# Mutating an antibody Fv against a Sulfurovum protein

The starting design is an antibody Fv set against a dinitrogenase iron-molybdenum cofactor biosynthesis domain-containing protein from Sulfurovum, possibly a single domain of it. Every structure and binding effect described here is computed, not measured.

Target sequence: MKIALPIKMNNSNSAIAPLFGKAKWFAIIDNDTLTIVANPAHGGGAVIDWLASIHVDTIILQEMGMNPYRKVQAYGNIKLYHIGFERVLLQDVLEKFKNNALTLLDEEEMAKVIAHHEKKHPAHDHHH

Starting design: VH: QVQLVQSGAEVKKPGSSVKVSCKASGGSLSDYGISWVRQAPGQGLEWMGSIVAIAGTTNYAQKFQGRVTITADESTSTAYMELSSLRSEDTAVYYCARLTPFGTAHWGQGTLVTVSS VL: DIQMTQSPSSVSASVGDRVTITCRASQGNTRFFNWYQQKPGKAPKLLIYAGNRLRSGVPSRFSGSGSGTDFTLTISSLQPEDFATYYCQQDYRYYTFGQGTKVEIK

Structure prediction before any mutation:
């Protein structure tokens, strides 16, 4: 299992970055090894392509727009988990994931996340 | 709704190859991947492999590695499965299906491939 | 590849019976099982995904449960249209199916 999370800061207990496509850093977890990498991509769709290219199969996130979600659907092998909409720290999220306490985002749950994203970021931010 | 329409039934000789097509209508293969599953008469479902068309990446079941080739043509929204070195045990209905992280809800109608001398 | 062991291979049951089908993956890192129903001459129909989530339009008498490597499909009160073959599927990297369970009329 290879997991990616958008994070605000280059440290192992950063807050999760709310806007998936605009995160400056990603935490990558591969067989319990944490690596923090600078986001090389511009926009949520490009982030999905990048994460797929490094064989990420699991993304844990707060917000995502419709365009990156369409890319997730196109790959078909990436699972999405939701942390809720409040500020949380990376290590707390990883503990919840380990205990199966995060919401798996199917189409029904993802529609709620996208609706929340569109209310918070009208018109110009559907690319994130 | 996406519909997956497969090519017609085929009768093949042992040692030959078969190429089954799967056309997506109502959508594009740039929007989702394709999985291939077969079922021999009276037997269970057997996953063969998958393709993510936008990346051109494939994943094959170990049993079929080296005999199966899965491809996609995005311009025609068509996926293909080619199985080589056919044997009588390869007689089956071959299905294509939409690849999703939540199982497979959209199946093609199936293609019967009969391998006989 | 992961092996999927489904039990029992067949069930003889009456309308109204509670039917339970189990599925076990050979490796412990499986988070998600899918369950399919198949009738003769038709493509499989997805019933349950992610172990316990009912697909829209599937009757509520179907339920999924389990964790780790062991998962269960339950039909709480068997109906005439439920006589079919049921398959589990592991849905991580290799989309391996169980061998099937045929539910037959008693």
């Amino acid at each position: 299992m290879k997991i990616a999370l958008p994070i605000k800061m280059n440290n192992s207990n950063s807050a999760i970055a709310p806007l998936f496509g605009k995160a400056k850093w990603f935490a990558i977890i591969d067989n319990d090894t944490l690596t923090i990498v600078a986001n090389p991509a511009h926009g949520g769709g490009a982030v999905i392509d990048w994460l797929a290219s490094i064989h990420v199969d699991t993304i844990i996130l707060q917000e995502m727009g419709m365009n990156p979600y369409r890319k997730v659907q196109a790959y078909g092998n990436i699972k999405l988990y939701h942390i809720g909409f409040e500020r949380v720290l990376l290590q707390d999220v990883l503990e919840k994931f380990k205990n199966n306490a995060l919401t798996l985002l199917d189409e029904e749950e993802m529609a709620k996340v996208i609706a929340h994203h569109e209310k918070k970021h009208p018109a110009h931010d559907h690319h994130h | 709704q996406v519909q997956l329409v497969q090519s017609g039934a085929e009768v093949k000789k042992p040692g030959s190859s078969v190429k089954v097509s799967c056309k997506a209508s109502g959508g594009s293969l740039s929007d989702y991947g394709i999985s291939w599953v077969r079922q021999a008469p009276g037997q269970g479902l057997e996953w063969m492999g998958s393709i993510v068309a936008i990346a051109g990446t494939t994943n094959y079941a170990q049993k079929f590695q080296g005999r199966v080739t899965i491809t996609a043509d995005e311009s025609t929204s068509t996926a293909y499965m080619e199985l080589s070195s056919l044997r009588s045990e390869d007689t089956a209905v071959y299905y294509c299906a939409r690849l999703t992280p939540f199982g497979t809800a959209h199946w093609g109608q199936g293609t019967l491939v009969t391998v006989s001398s | 590849d992961i092996q999927m062991t489904q039990s029992p291979s067949s069930v003889s049951a009456s309308v109204g019976d509670r039917v339970t089908i189990t599925c076990r993956a050979s490796q412990g890192n499986t988070r998600f099982f899918n369950w399919y129903q198949q009738k003769p001459g038709k493509a499989p129909k997805l019933l349950i995904y992610a172990g316990n989530r009912l697909r829209s339009g599937v009757p509520s008498r179907f339920s999924g449960s389990g964790s780790g490597t062991d998962f269960t499909l339950t039909i709480s009160s068997l109906q005439p249209e439920d006589f079919a073959t049921y398959y589990c599927q592991q849905d991580y990297r290799y989309y391996t199916f169980g061998q099937g369970t045929k539910v037959e009329i008693k």

The prefixes H: and L: mark the heavy and light chains, each numbered sequentially; unprefixed residues belong to the target.

CDR-H1 and CDR-H2 cover a helix end at A74 and Y75. CDR-H3 follows G76 and I78 to the strand residue K79 and also touches the L104–D106 loop. The light chain meets M1 and D57 and forms salt bridges from L:D91 to K79 and from L:R53 to D106. Each variant is made from and compared with the reference, the best design so far.

## 1. H:L99R

H:L99, in CDR-H3, rests against G76. Replacing it with arginine is predicted to weaken binding, so the starting design remains the reference.

The arginine only grazes Q73, Y75, G76 and N77, and although nearby heavy-chain residues gain packing, the light chain loses some. A long, charged side chain probably suits this uncharged patch less well than leucine.

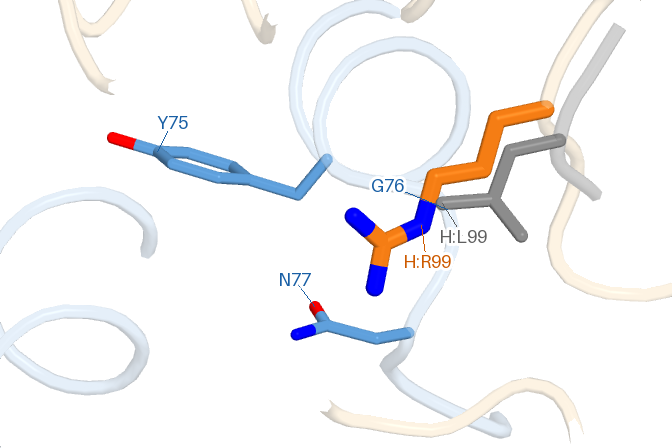
H:L99R beside Y75, G76 and N77, with the old side chain gray, the new one orange and target residues blue. The close-ups each come from a single predicted structure, whose polar contacts are dashed; some don't hold up in repeat predictions, and the text doesn't count them.

## 2. H:P101Q

The CDR-H3 proline H:P101 lies against G76 and I78, and its backbone hydrogen-bonds to K79. With glutamine here, the variant ranks higher and becomes the reference.

H:Q101 keeps the K79 bond, packs against V72 and G76, and adds a hydrogen bond to the I78 backbone. Unlike proline, glutamine can donate hydrogen bonds, which plausibly suits this exposed main chain and outweighs losses elsewhere, including the H:D31 bond to A74.

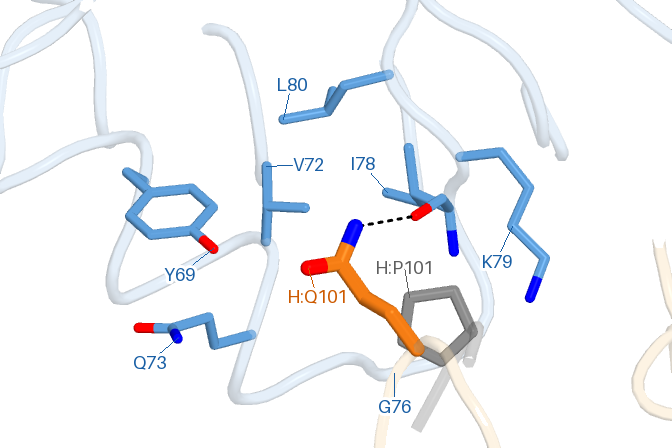
H:P101Q with target residues including V72, G76, I78 and K79.

## 3. H:V52R

In CDR-H2, H:V52 sits against Y75. Mutating it to arginine leaves the ranking about level, and the reference stands.

H:R52 hydrogen-bonds to the Y75 backbone and leans on N77. These contacts replace the valine's packing, apparently in an even trade.

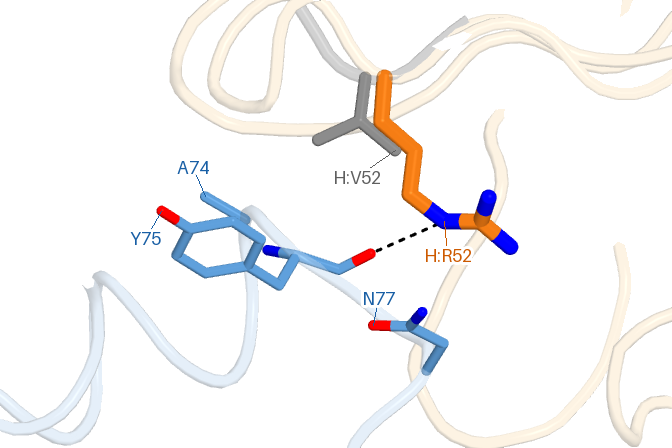
H:V52R near A74, Y75 and N77.

## 4. H:F102I

H:F102 spreads its ring from CDR-H3 across L104, L105 and D106. The predicted effect of substituting isoleucine is negative, and the mutation is dropped.

Isoleucine reaches only D106, while H:Q101 and L:R53 lose their bonds to the I78 and L104 backbones. Both residues are hydrophobic, so the difference is probably shape: a flat ring spans the loop as a shorter, branched chain cannot.

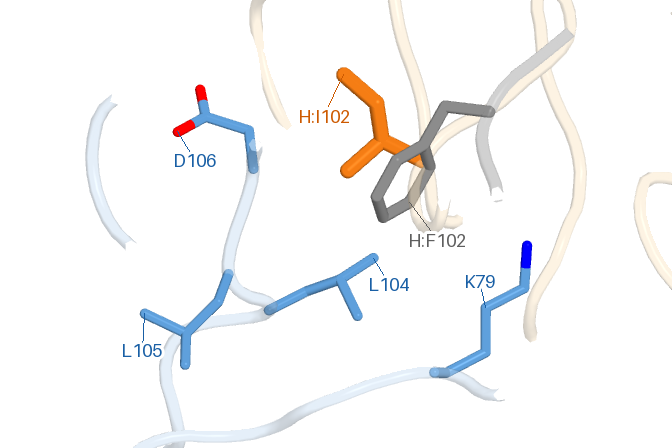
H:F102I with K79 and the L104–D106 loop.

## 5. L:A50S

L:A50, in CDR-L2, makes only glancing contact with L104. The serine variant ranks lower and is set aside.

Serine merely brushes K79 and L104, while its neighbours suffer: L:Y49 stops packing against D106, and L:R53 loses its bond to L104. An unpaired hydroxyl may unsettle this corner, though the serine's own contacts explain little.

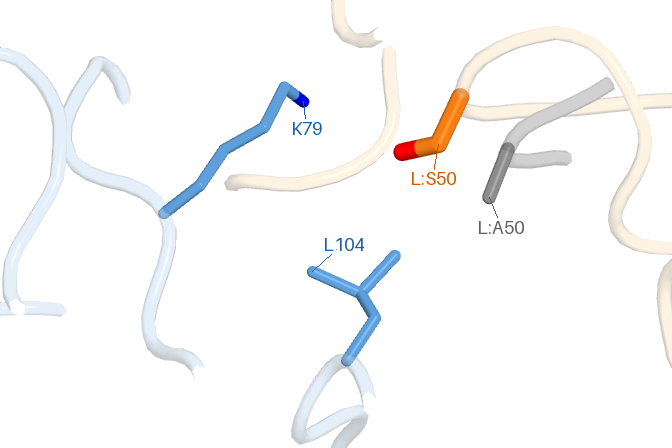
L:A50S next to K79 and L104.

## 6. L:Y49K and L:Y92I

Two tyrosines are replaced together, by lysine and isoleucine respectively. Framework residue L:Y49 packs against and hydrogen-bonds to D106, and L:Y92 in CDR-L3 does the same with D57. The pair is predicted to weaken binding, and neither mutation is kept.

L:K49 touches D106 without forming a salt bridge, and L:I92 hardly reaches D57 or K79. Losing the tyrosines' hydrogen bonds to the aspartates is a likely cost, but it cannot be assigned to either mutation alone.

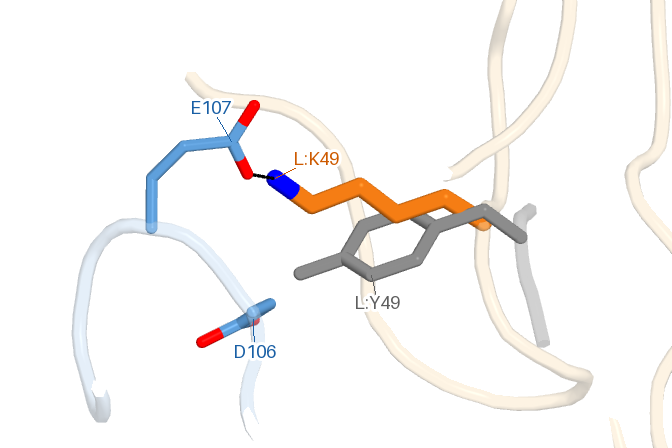
L:Y49K near D106 and E107.

## 7. L:R53H

From CDR-L2, L:R53 packs against L104, hydrogen-bonds to its backbone and pairs with the charge of D106. Histidine here has little predicted effect, so the reference is unchanged.

H-bonding and the salt bridge both disappear at this position, leaving only the packing against L104, which L:Y49 now joins. The salt bridge therefore seems dispensable when a suitable ring takes the arginine's place.

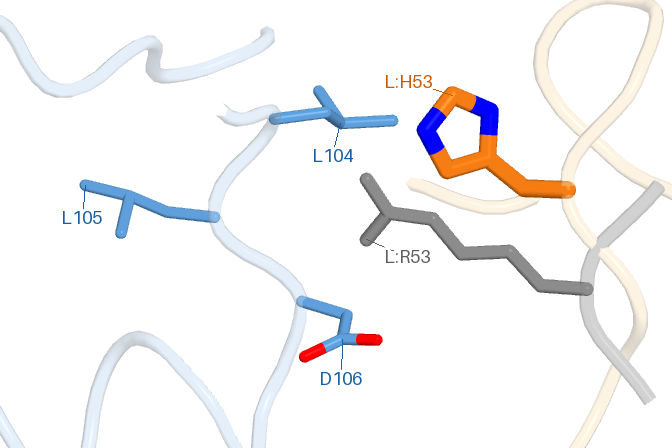
L:R53H alongside L104, L105 and D106.

## 8. H:I54F

H:I54, in CDR-H2, covers A74 and Y75. The phenylalanine variant ranks about the same and is not adopted.

The ring covers the same residues, suggesting that either hydrophobic side chain serves. Elsewhere, H:G33 makes a backbone bond to A74, and H:Q101 trades its I78 bond for bonds to Y69 and L105, with no clear net benefit.

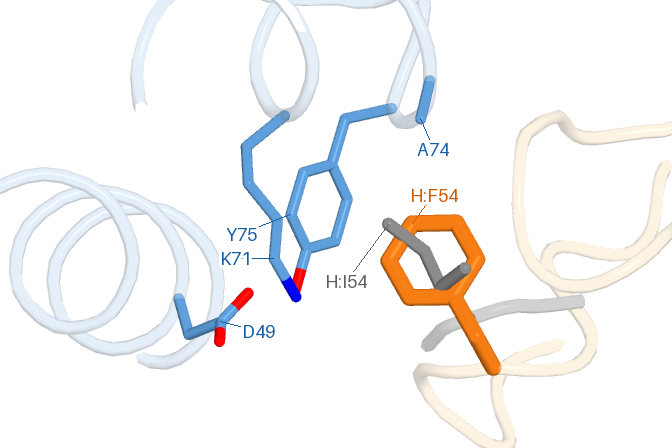
H:I54F with D49, K71, A74 and Y75.

## 9. L:R53I

L:R53, the partner of L104 and D106, now becomes isoleucine. This variant ranks lower, and arginine stays.

Like histidine, isoleucine retains only the L104 packing, so the missing salt bridge alone cannot explain the difference. A wholly nonpolar, branched residue may sit less comfortably beside D106. The distant bond from L:Y92 to D57 is also lost.

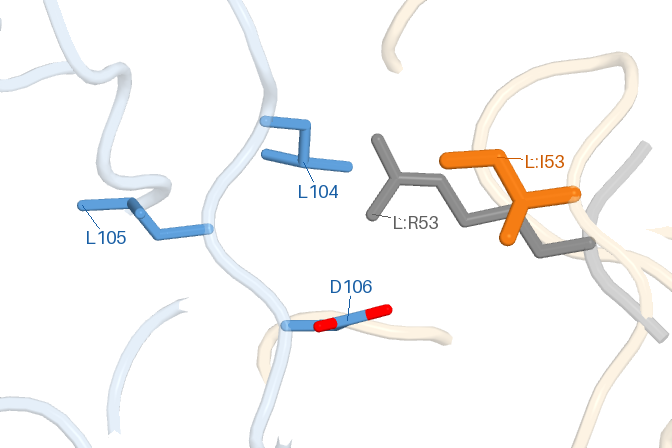
L:R53I beside L104, L105 and D106.

## 10. L:Y95P

L:Y95, in CDR-L3, just skims G76 and N77. The predicted effect of proline is neutral, and the reference holds.

Proline has no lasting contact with the target, although L:Y92 gains packing against M1 and L:R93 a salt bridge to D57. The tyrosine probably contributes little directly.

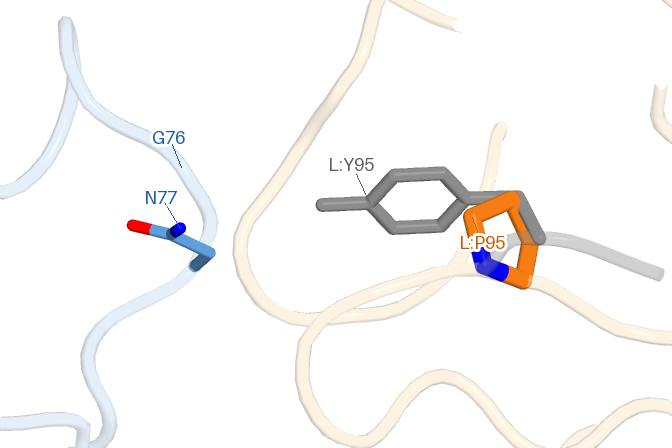
L:Y95P near G76 and N77.

## 11. H:Y32N and H:F102W

H:Y32 in CDR-H1, which lightly touches A74, becomes asparagine, while H:F102, lying across L104–D106, becomes tryptophan. The predicted effect is strongly negative, and both mutations are discarded.

The complex can no longer be modelled reliably, so there are no new contacts to interpret. Tryptophan may be too bulky, or H:Y32 may support the loops around it; this variant cannot separate those possibilities.

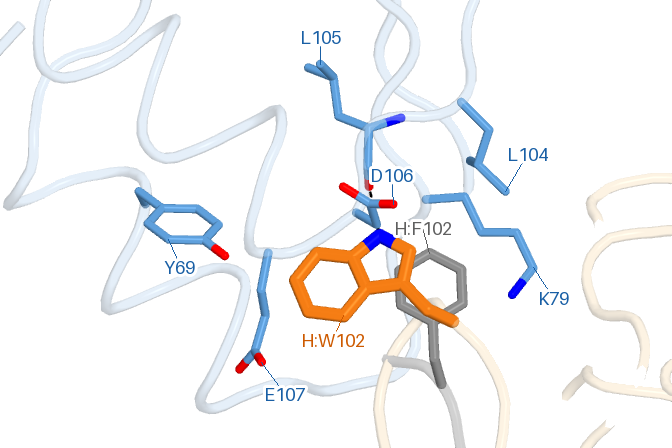
H:F102W with target residues including K79, L104, L105 and D106.

## 12. L:F32E

In the reference, the CDR-L1 residue L:F32 packs against K79. Glutamate here is predicted to strengthen binding, and this variant takes over as the reference.

The glutamate itself only grazes L104 and forms no salt bridge with K79. Its neighbours make the new contacts: L:T30 packs against M1, and L:R31 forms a salt bridge with D57 and a hydrogen bond to its backbone. The benefit seems indirect, perhaps because removing the ring lets CDR-L1 settle differently.

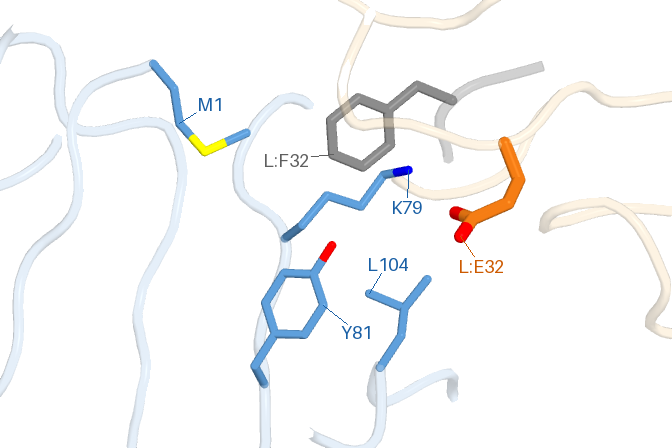
L:F32E with M1, K79, Y81 and L104.

## 13. H:G33A and H:I54F

H:G33 in CDR-H1, now in only faint contact with A74, becomes alanine, and H:I54, over A74 and Y75, becomes phenylalanine. The double variant ranks higher, and both mutations enter the reference.

H:A33 makes a backbone-to-backbone hydrogen bond with A74, H:F54 covers A74 and Y75, and L:Y92 loses its packing against D57. Alanine restricts the backbone more than glycine and may steady a bond that comes and goes in other variants. H:I54F alone was neutral, which points toward the alanine, but that comparison used an earlier reference and H:G33A is never tested singly.

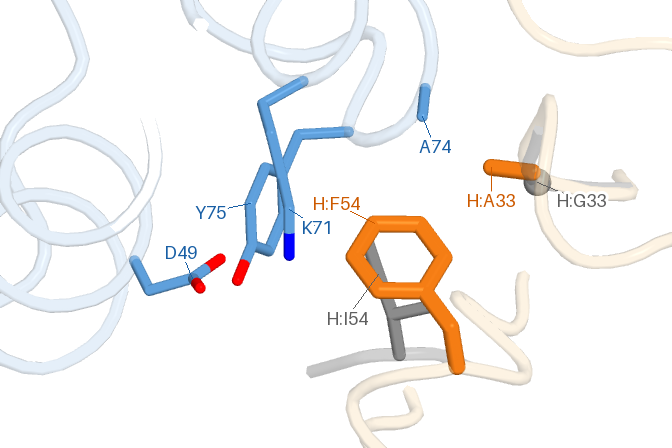
H:I54F and H:G33A with D49, K71, A74 and Y75.

## 14. L:R53N

L:R53 still bonds to the L104 backbone and pairs with D106. Asparagine in its place is predicted to weaken binding greatly, so the reference is retained.

The short side chain scarcely reaches L104, and heavy-chain contacts with Y75, G76 and I78 vanish too. Polarity alone appears insufficient. Together, the substitutions here suggest a need for both reach and polar character, which arginine and histidine supply, although asparagine is judged against a later reference.

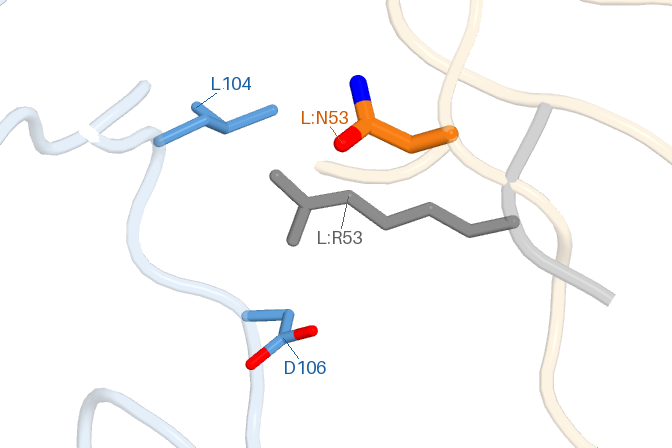
L:R53N with L104 and D106.

## 15. H:V52T

H:V52, still against Y75, is exchanged for the similarly shaped threonine. Predicted binding is essentially unchanged, and valine is kept.

Threonine preserves the Y75 packing, while the light chain gains contacts with D57 and T58. As with arginine, the position seems tolerant provided some contact with Y75 remains.

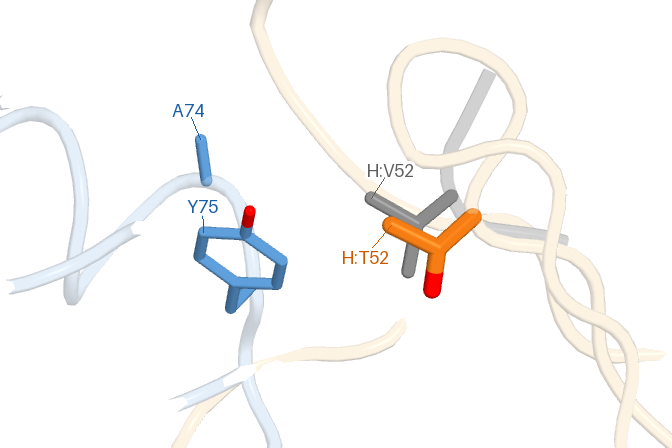
H:V52T against A74 and Y75.

## What the predictions favor

The best design is variant 13, carrying H:G33A, H:I54F, H:P101Q and L:F32E. It ranks far higher than the start, and its interface is predicted with confidence.

Final design: VH: QVQLVQSGAEVKKPGSSVKVSCKASGGSLSDYAISWVRQAPGQGLEWMGSIVAFAGTTNYAQKFQGRVTITADESTSTAYMELSSLRSEDTAVYYCARLTQFGTAHWGQGTLVTVSS VL: DIQMTQSPSSVSASVGDRVTITCRASQGNTREFNWYQQKPGKAPKLLIYAGNRLRSGVPSRFSGSGSGTDFTLTISSLQPEDFATYYCQQDYRYYTFGQGTKVEIK

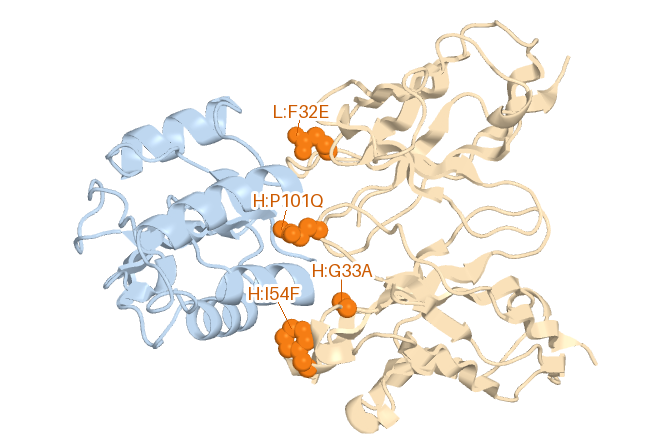
The final complex, with the target pale blue, the binder pale orange and side chains that differ from the start as orange spheres.

Along A74–K79, the predictions favor hydrogen bonds to the target's backbone: H:A33 meets A74, and glutamine at H:101 engages G76, I78 and K79. Y75 takes a mainly hydrophobic cover from H:V52, H:F54 and H:A55, with latitude at H:52 and H:54.

On the L104–D106 loop, they favor phenylalanine at H:102 and a sizeable polar residue, arginine or histidine, at L:53. The charged residues have complementary partners, L:D91 for K79 and L:R31 for D57, though neither binder residue is itself mutated. The tyrosines L:Y49 and L:Y92 add hydrogen bonds to D106 and D57, and glutamate is preferred to phenylalanine at L:32, apparently for its effect on neighbouring residues.

The predictions disfavor arginine at H:99, isoleucine at H:102, serine at L:50, and isoleucine or especially asparagine at L:53. They also argue against combining L:Y49K with L:Y92I and, strongly, H:Y32N with H:F102W.